Mutating a minibinder against an Actinomycetes methyltransferase family protein

The target is a methyltransferase family protein from Actinomycetes, possibly a single domain of it: MASPRLTAAVNALPLTAGMRVLEIGGAPGTAARLVARRIQPGGHILINDRSACGVALTERRCATDIADGVLSVRCVAAEDFVLEPGEQPYDLAFAVRVGALDGRHPDAGIRARNRLRAALAPGAPLYVDGTRTEP

The starting binder is: GVEAEARRLGRNFDRVAGGGELWEIRRKLFNPEVPVEERLRAARRLLEILKARLEFKKENNPEDYRLRPRLYRETIRLTRRFIRALERAA

In silico complex, binder last:
Amino acid sequence: MASPRLTAAVNALPLTAGMRVLEIGGAPGTAARLVARRIQPGGHILINDRSACGVALTERRCATDIADGVLSVRCVAAEDFVLEPGEQPYDLAFAVRVGALDGRHPDAGIRARNRLRAALAPGAPLYVDGTRTEP
Amino acid sequence: GVEAEARRLGRNFDRVAGGGELWEIRRKLFNPEVPVEERLRAARRLLEILKARLEFKKENNPEDYRLRPRLYRETIRLTRRFIRALERAA
């Protein structure tokens, strides 16, 4: 069951069917499962998380959504994220309680936002803790 | 046959990363009403992408690669089998 804070952060996102969404620091997938439902049909959410343990847990907890092709997870820090060969840019990115993006680690935040600008479609928003910000 | 190989590939396909171009490939690849030549072009494009992603992960994200070391290799193998089945049907 998602917390009220997490639910509020997801409710703030301008989600539409068919979107490609990137969640930064999204292990173990609680927010991503809510998002996955709201972007169907045709949508996809990728979770990136620096924690290998968190990624493995996410794969277990979200196994059905992964098998259905609506959710994927990648072990990578936000400041190292790059699109892979054949991967299209994302239409929206969001993070909830991610230190690289919430001001706690300013240098990591600069690097992460640079990576996100390259991974997001032109004009695609970034939401941090439910508030739109510039990538 | 073609559809048996398609089912085998399909089990792995949705577990490989990245929507976008792969979404269009998926639509063509697993629909038997799509002409064989079109399915074959999609399968060959998929093979190119999978090989490129495997090398990309090994070079640029080895930690993520190590979590699923066989997934891409197995999917590449299944894609080659599917291509061969489509070629025989063409």

All structures here, and all verdicts on whether binding rises, falls or holds, are computed rather than measured.

Round 1. Problem: Assess whether F56Y+E63K+D64E+L67K damages binding. The binder's F56 rests on target V82, E84 and P85, its E63 on target A52 and C75, and its L67 on target V55 and C75. Its D64 touches target R74 and C75, hydrogen-bonding to the latter's backbone. Solution: It does; predicted binding suffers greatly, and no reliable pose emerges. Lysine may suit the nonpolar V55 patch poorly, but no mutation can be singled out. The starting design remains the incumbent.

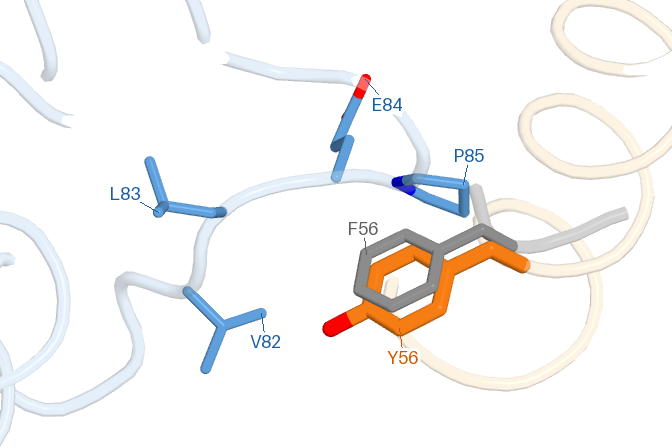
F56Y beside target V82, L83, E84 and P85, with the old side chain gray, the new one orange and target residues blue. These views use one predicted model apiece and draw its polar contacts as dashes; only those that persist from model to model count as bonds in the text.

Round 2. Problem: Can I order A52Y+R53N+N61L+D64E without worrying about losing binding? Binder A52 and R53 lie against target P85, and R53 hydrogen-bonds to the target backbone at P85 and G86. Binder N61 and D64 bond to the backbone of target C75. Solution: No, predicted binding drops sharply, with no dependable pose. Tyrosine may crowd the proline, and leucine's side chain cannot hydrogen-bond, though the blame cannot be divided.

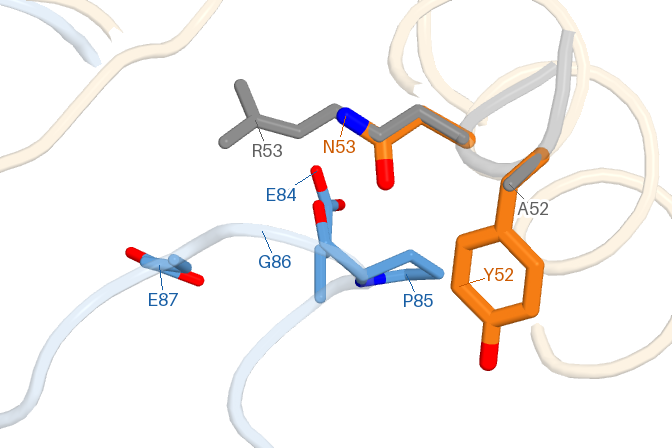
R53N+A52Y laid onto the earlier pose, with target E84, P85, G86 and E87.

Round 3. Problem: Does K57H disrupt the binder's association with the target? Binder K57 lies against target E84 and forms a salt bridge with it, close to the positive target R74. Solution: Yes, predicted association is severely disrupted, and the binder cannot be confidently placed. Histidine is shorter and mostly neutral, so it probably cannot sustain the salt bridge.

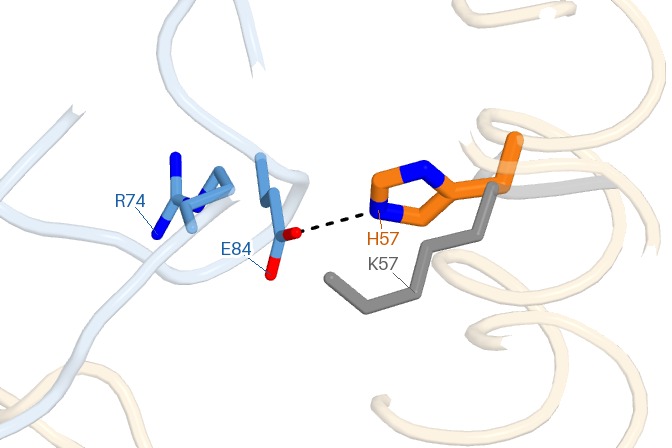
K57H with target R74 and E84.

Round 4. Problem: Determine whether binding rises after N12R+G19A+D64A+A85E. Of these binder residues, only D64 steadily touches the target, at R74 and C75. Solution: No, predicted binding falls steeply. A19 packs on target G69, and A19 and A64 make backbone-to-backbone hydrogen bonds with target G69 and C75, respectively. However, position 64 stops packing against the target, and binder R53, K57 and L67 lose contacts. Removing the carboxylate is a plausible cause, though it is not isolated here.

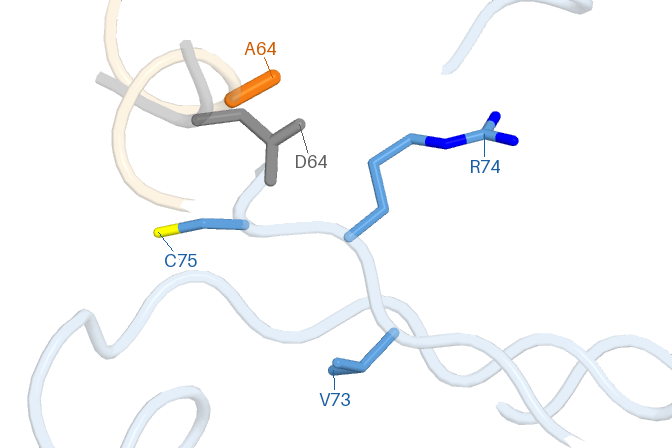
D64A with target V73, R74 and C75.

Round 5. Problem: What consequence does R53G have for binding? Binder R53 packs on target P85 and bonds to the backbone there and at G86. Solution: Predicted binding becomes weaker. Glycine only grazes target P85, and the hydrogen bonds disappear. Arginine's reach and donor groups probably suit this loop, and glycine may also loosen the binder's third helix.

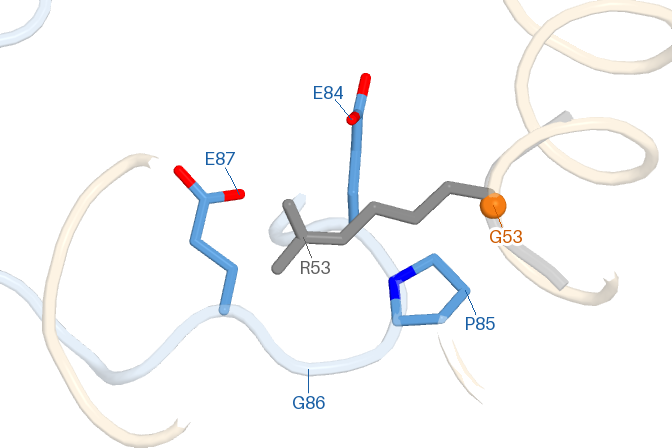
R53G with target E84, P85, G86 and E87.

Round 6. Problem: Assess whether D14A+A17P+E21K+D64S damages binding. Binder D14 sits on target D68 and G69, binder A17 has no steady partner, binder E21 brushes target G86 and Q88, and binder D64 holds target R74 and C75. Solution: It does; predicted binding suffers badly, leaving no credible pose. Proline could distort the first helix, and serine lacks aspartate's charge, but these explanations cannot be separated.

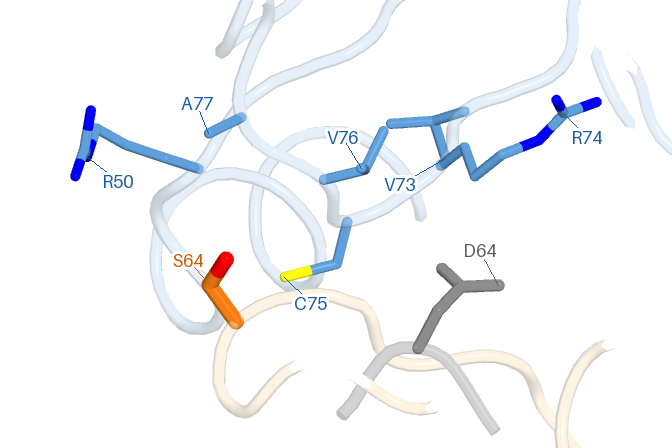
D64S laid onto the earlier pose, with target R50, V73, R74, C75, V76 and A77.

Round 7. Problem: Can I order D14N without worrying about losing binding? D14, in the binder's first helix, packs against target D68 and G69. Solution: Yes, binding is predicted to improve. N14 keeps that packing and adds a hydrogen bond to the backbone of target A67. The amide supplies a donor that aspartate lacks, and probably also eases repulsion from the target's acidic D68. This variant becomes the incumbent.

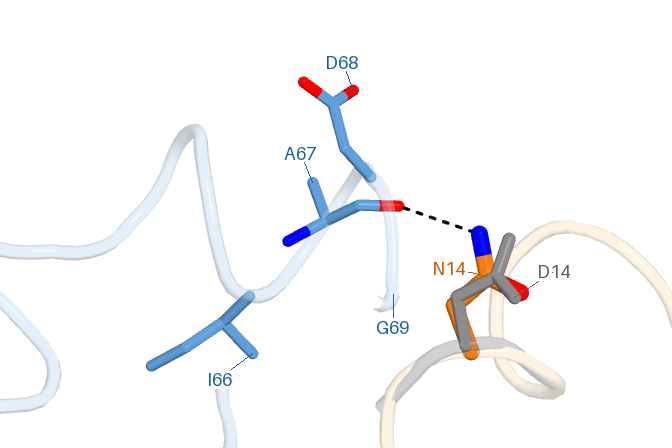
D14N with target I66, A67, D68 and G69.

Round 8. Problem: Does R15D+G20L+W23Y+N61I disrupt association? Binder R15 lightly touches target I66, binder G20 skims target R20 and Q88, and binder W23 skims target D68 and G69. Binder N61 bonds to the backbone of target C75. Solution: Yes, predicted association is heavily disrupted, and no trustworthy pose remains. Isoleucine cannot replace asparagine's hydrogen bond, and leucine may strain a glycine-rich loop, but neither is tested alone.

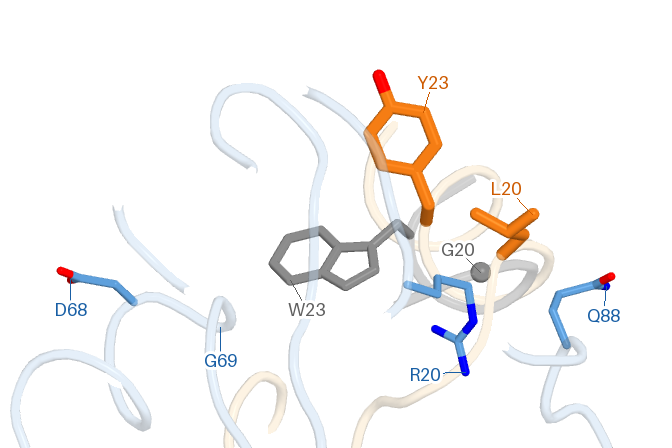
W23Y+G20L laid onto the earlier pose, with target R20, D68, G69 and Q88.

Round 9. Problem: Determine whether binding rises after D64E. D64, in the binder's fourth helix, packs on target R74 and C75 and bonds to the C75 backbone, near the like-charged target E84. Solution: No, predicted binding falls. E64 keeps the packing and the bond, and binder E21 and R53 gain contact with target E87 and E84, respectively. However, binder G18 loses a backbone hydrogen bond to target R20, and binder E63 leaves target C75. The longer side chain may nudge the binder in this setting.

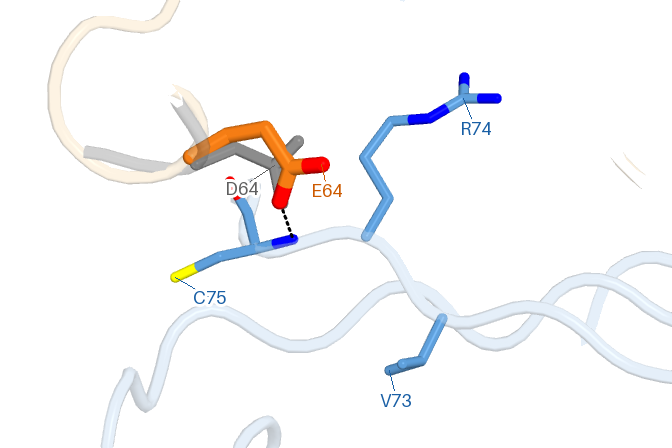
D64E with target V73, R74 and C75.

Round 10. Problem: What consequence does I49M+K57Q+E63F+L67N have for binding? Binder I49 grazes target P85, binder K57 pairs with target E84, and binder E63 and L67 cover target A52, V55 and C75. Solution: Predicted binding becomes much weaker, without a convincing pose. Losing the lysine's charge may be enough, as round 3 suggests, although the other mutations could contribute.

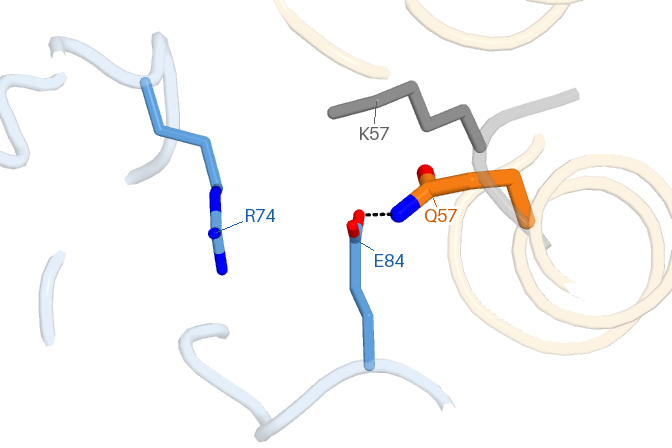
K57Q with target R74 and E84.

Round 11. Problem: Assess whether E21L+D64S+L67E+R68M damages binding. Binder E21 makes slight contact with target G86 and Q88, binder D64 and L67 meet target R74, C75 and V55, and binder R68 forms a salt bridge with target E59. Solution: It does; predicted binding suffers greatly, and the placement is unreliable. Methionine cannot keep the salt bridge, and E67 would bring charge to a nonpolar patch, so several causes are plausible.

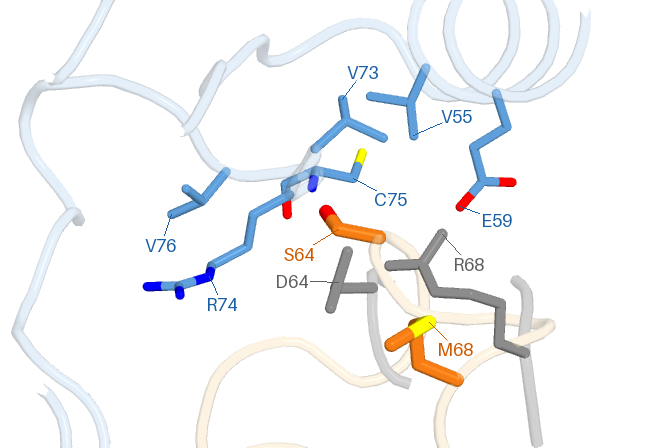
D64S+R68M laid onto the earlier pose, with target V55, E59, V73, R74, C75 and V76.

Round 12. Problem: Can I order L67F without worrying about losing binding? Binder L67 nestles against target V55 and C75. Solution: No, predicted binding drops sharply. F67 lies on target V55, A56 and E59 but leaves C75, as does binder E63, while binder R53 gains contact with target E84. The ring is probably too bulky for the spot beside C75, and its new contacts apparently do not compensate.

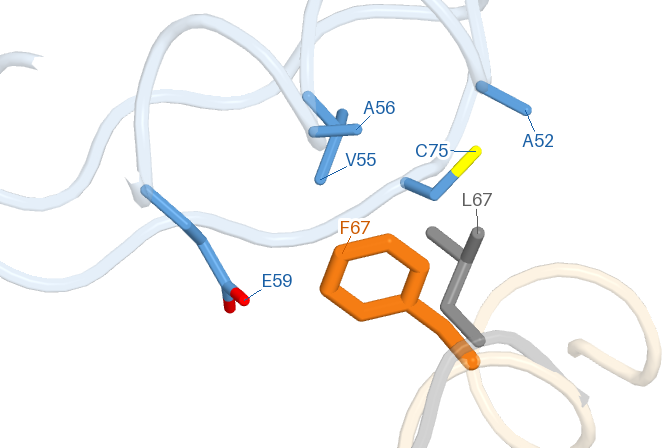
L67F with target A52, V55, A56, E59 and C75.

Round 13. Problem: Does K57E disrupt association? Binder K57 sits between target R74 and E84, forming a salt bridge with the latter. Solution: Yes, predicted association is severely disrupted, with no reliable pose. Glutamate might in principle pair with target R74, but the result, like that for histidine, suggests that a positive partner for target E84 matters more.

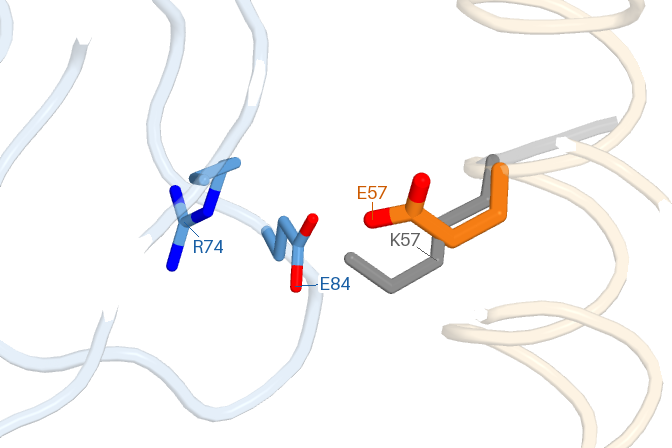
K57E laid onto the earlier pose, with target R74 and E84.

Round 14. Problem: Determine whether binding rises after N61M. N61, in a binder loop, hydrogen-bonds to the backbone of target C75. Solution: No, predicted binding falls. M61 packs on target R74 and V76 but loses the bond. Binder R53 gains packing on target E84, while binder K57 loses it and binder E63 leaves target C75. The exposed edge of this target strand seems to favor a polar partner.

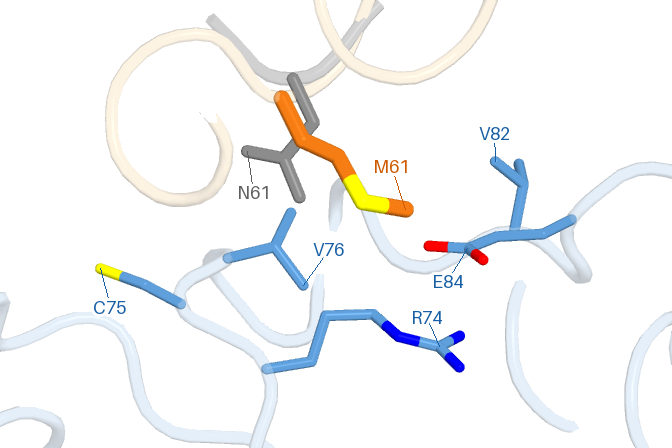
N61M with target R74, C75, V76, V82 and E84.

Round 15. Problem: What consequence does D64N have for binding? Binder D64 touches target R74 and C75 and bonds to the C75 backbone, with target E84 nearby. Solution: Predicted binding becomes much weaker. The pose shifts, and N64 touches only target R74. Binder N61 and L67 also lose their hold on target C75, and binder G18 loses its bond to target R20. Since the size hardly changes, the carboxylate probably anchors this region, despite the like charge nearby.

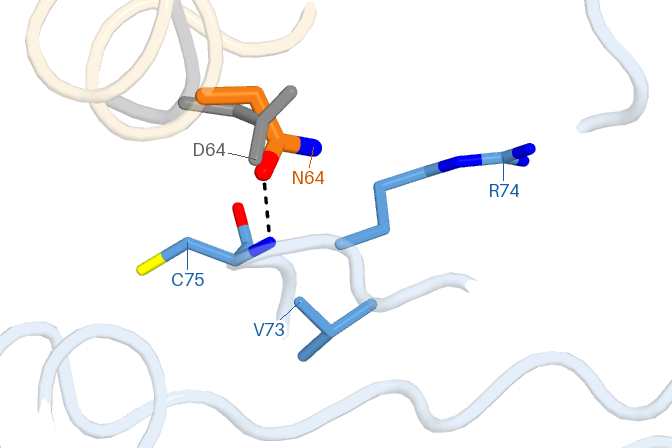
D64N with target V73, R74 and C75.

Round 16. Problem: Assess whether D64E+L67I+P69A+F82V damages binding. Binder D64 and L67 both meet target C75, with D64 also on target R74 and L67 on target V55. Binder P69 and F82 have no steady target contact. Solution: It doesn't; predicted binding improves, making this the incumbent. E64 keeps target R74 and the C75 backbone bond, and I67 packs on C75 alone. Binder E21 gains a salt bridge with target R20 and packing on target E87, while binder R68 stops packing on target E59 but keeps their salt bridge. Because D64E alone is unfavorable, its companions probably matter, perhaps by reshaping the fourth helix, but none can be credited individually.

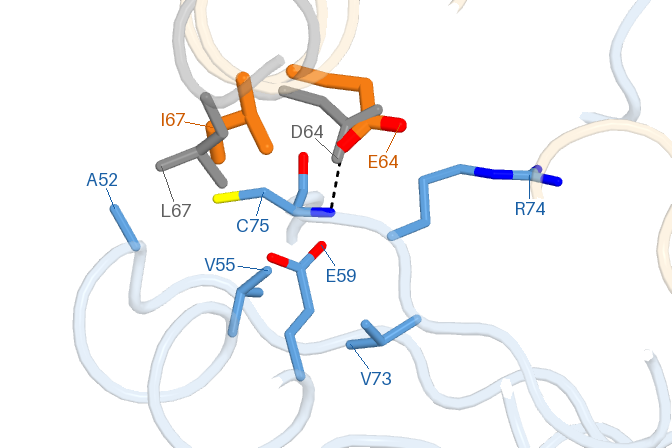
D64E+L67I with target A52, V55, E59, V73, R74 and C75.

The best design overall carries D14N+D64E+L67I+P69A+F82V. It has a confidently modelled interface and is predicted to bind far better than the starting binder: GVEAEARRLGRNFNRVAGGGELWEIRRKLFNPEVPVEERLRAARRLLEILKARLEFKKENNPEEYRIRARLYRETIRLTRRVIRALERAA

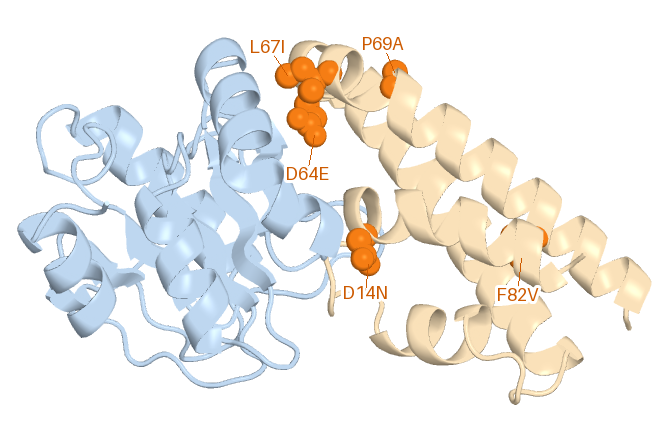
The whole final complex, with the target pale blue, the binder pale orange and side chains that differ from the start shown as orange spheres.

What does this target want from a binder? Along the target strand bearing R74 and C75, the predictions favor asparagine at binder position 61 and a carboxylate at 64, both bonding to the backbone, with leucine or isoleucine at 67. Glutamate at 64 is favored only in the combination from round 16. At the target's E84–G86 loop, they favor lysine at binder position 57 for the salt bridge and arginine at 53 for backbone bonds. Near target A67 and D68, they prefer asparagine to aspartate at binder position 14.

Binder A52 and F56 on target P85, binder R68 paired with target E59, and binder E21 paired with target R20 also contribute to the modelled interface, though none is tested alone. The predictions argue against removing the charge at binder position 57 or 64, stripping the side chain from 53, making 61 nonpolar, or placing a bulky ring at 67.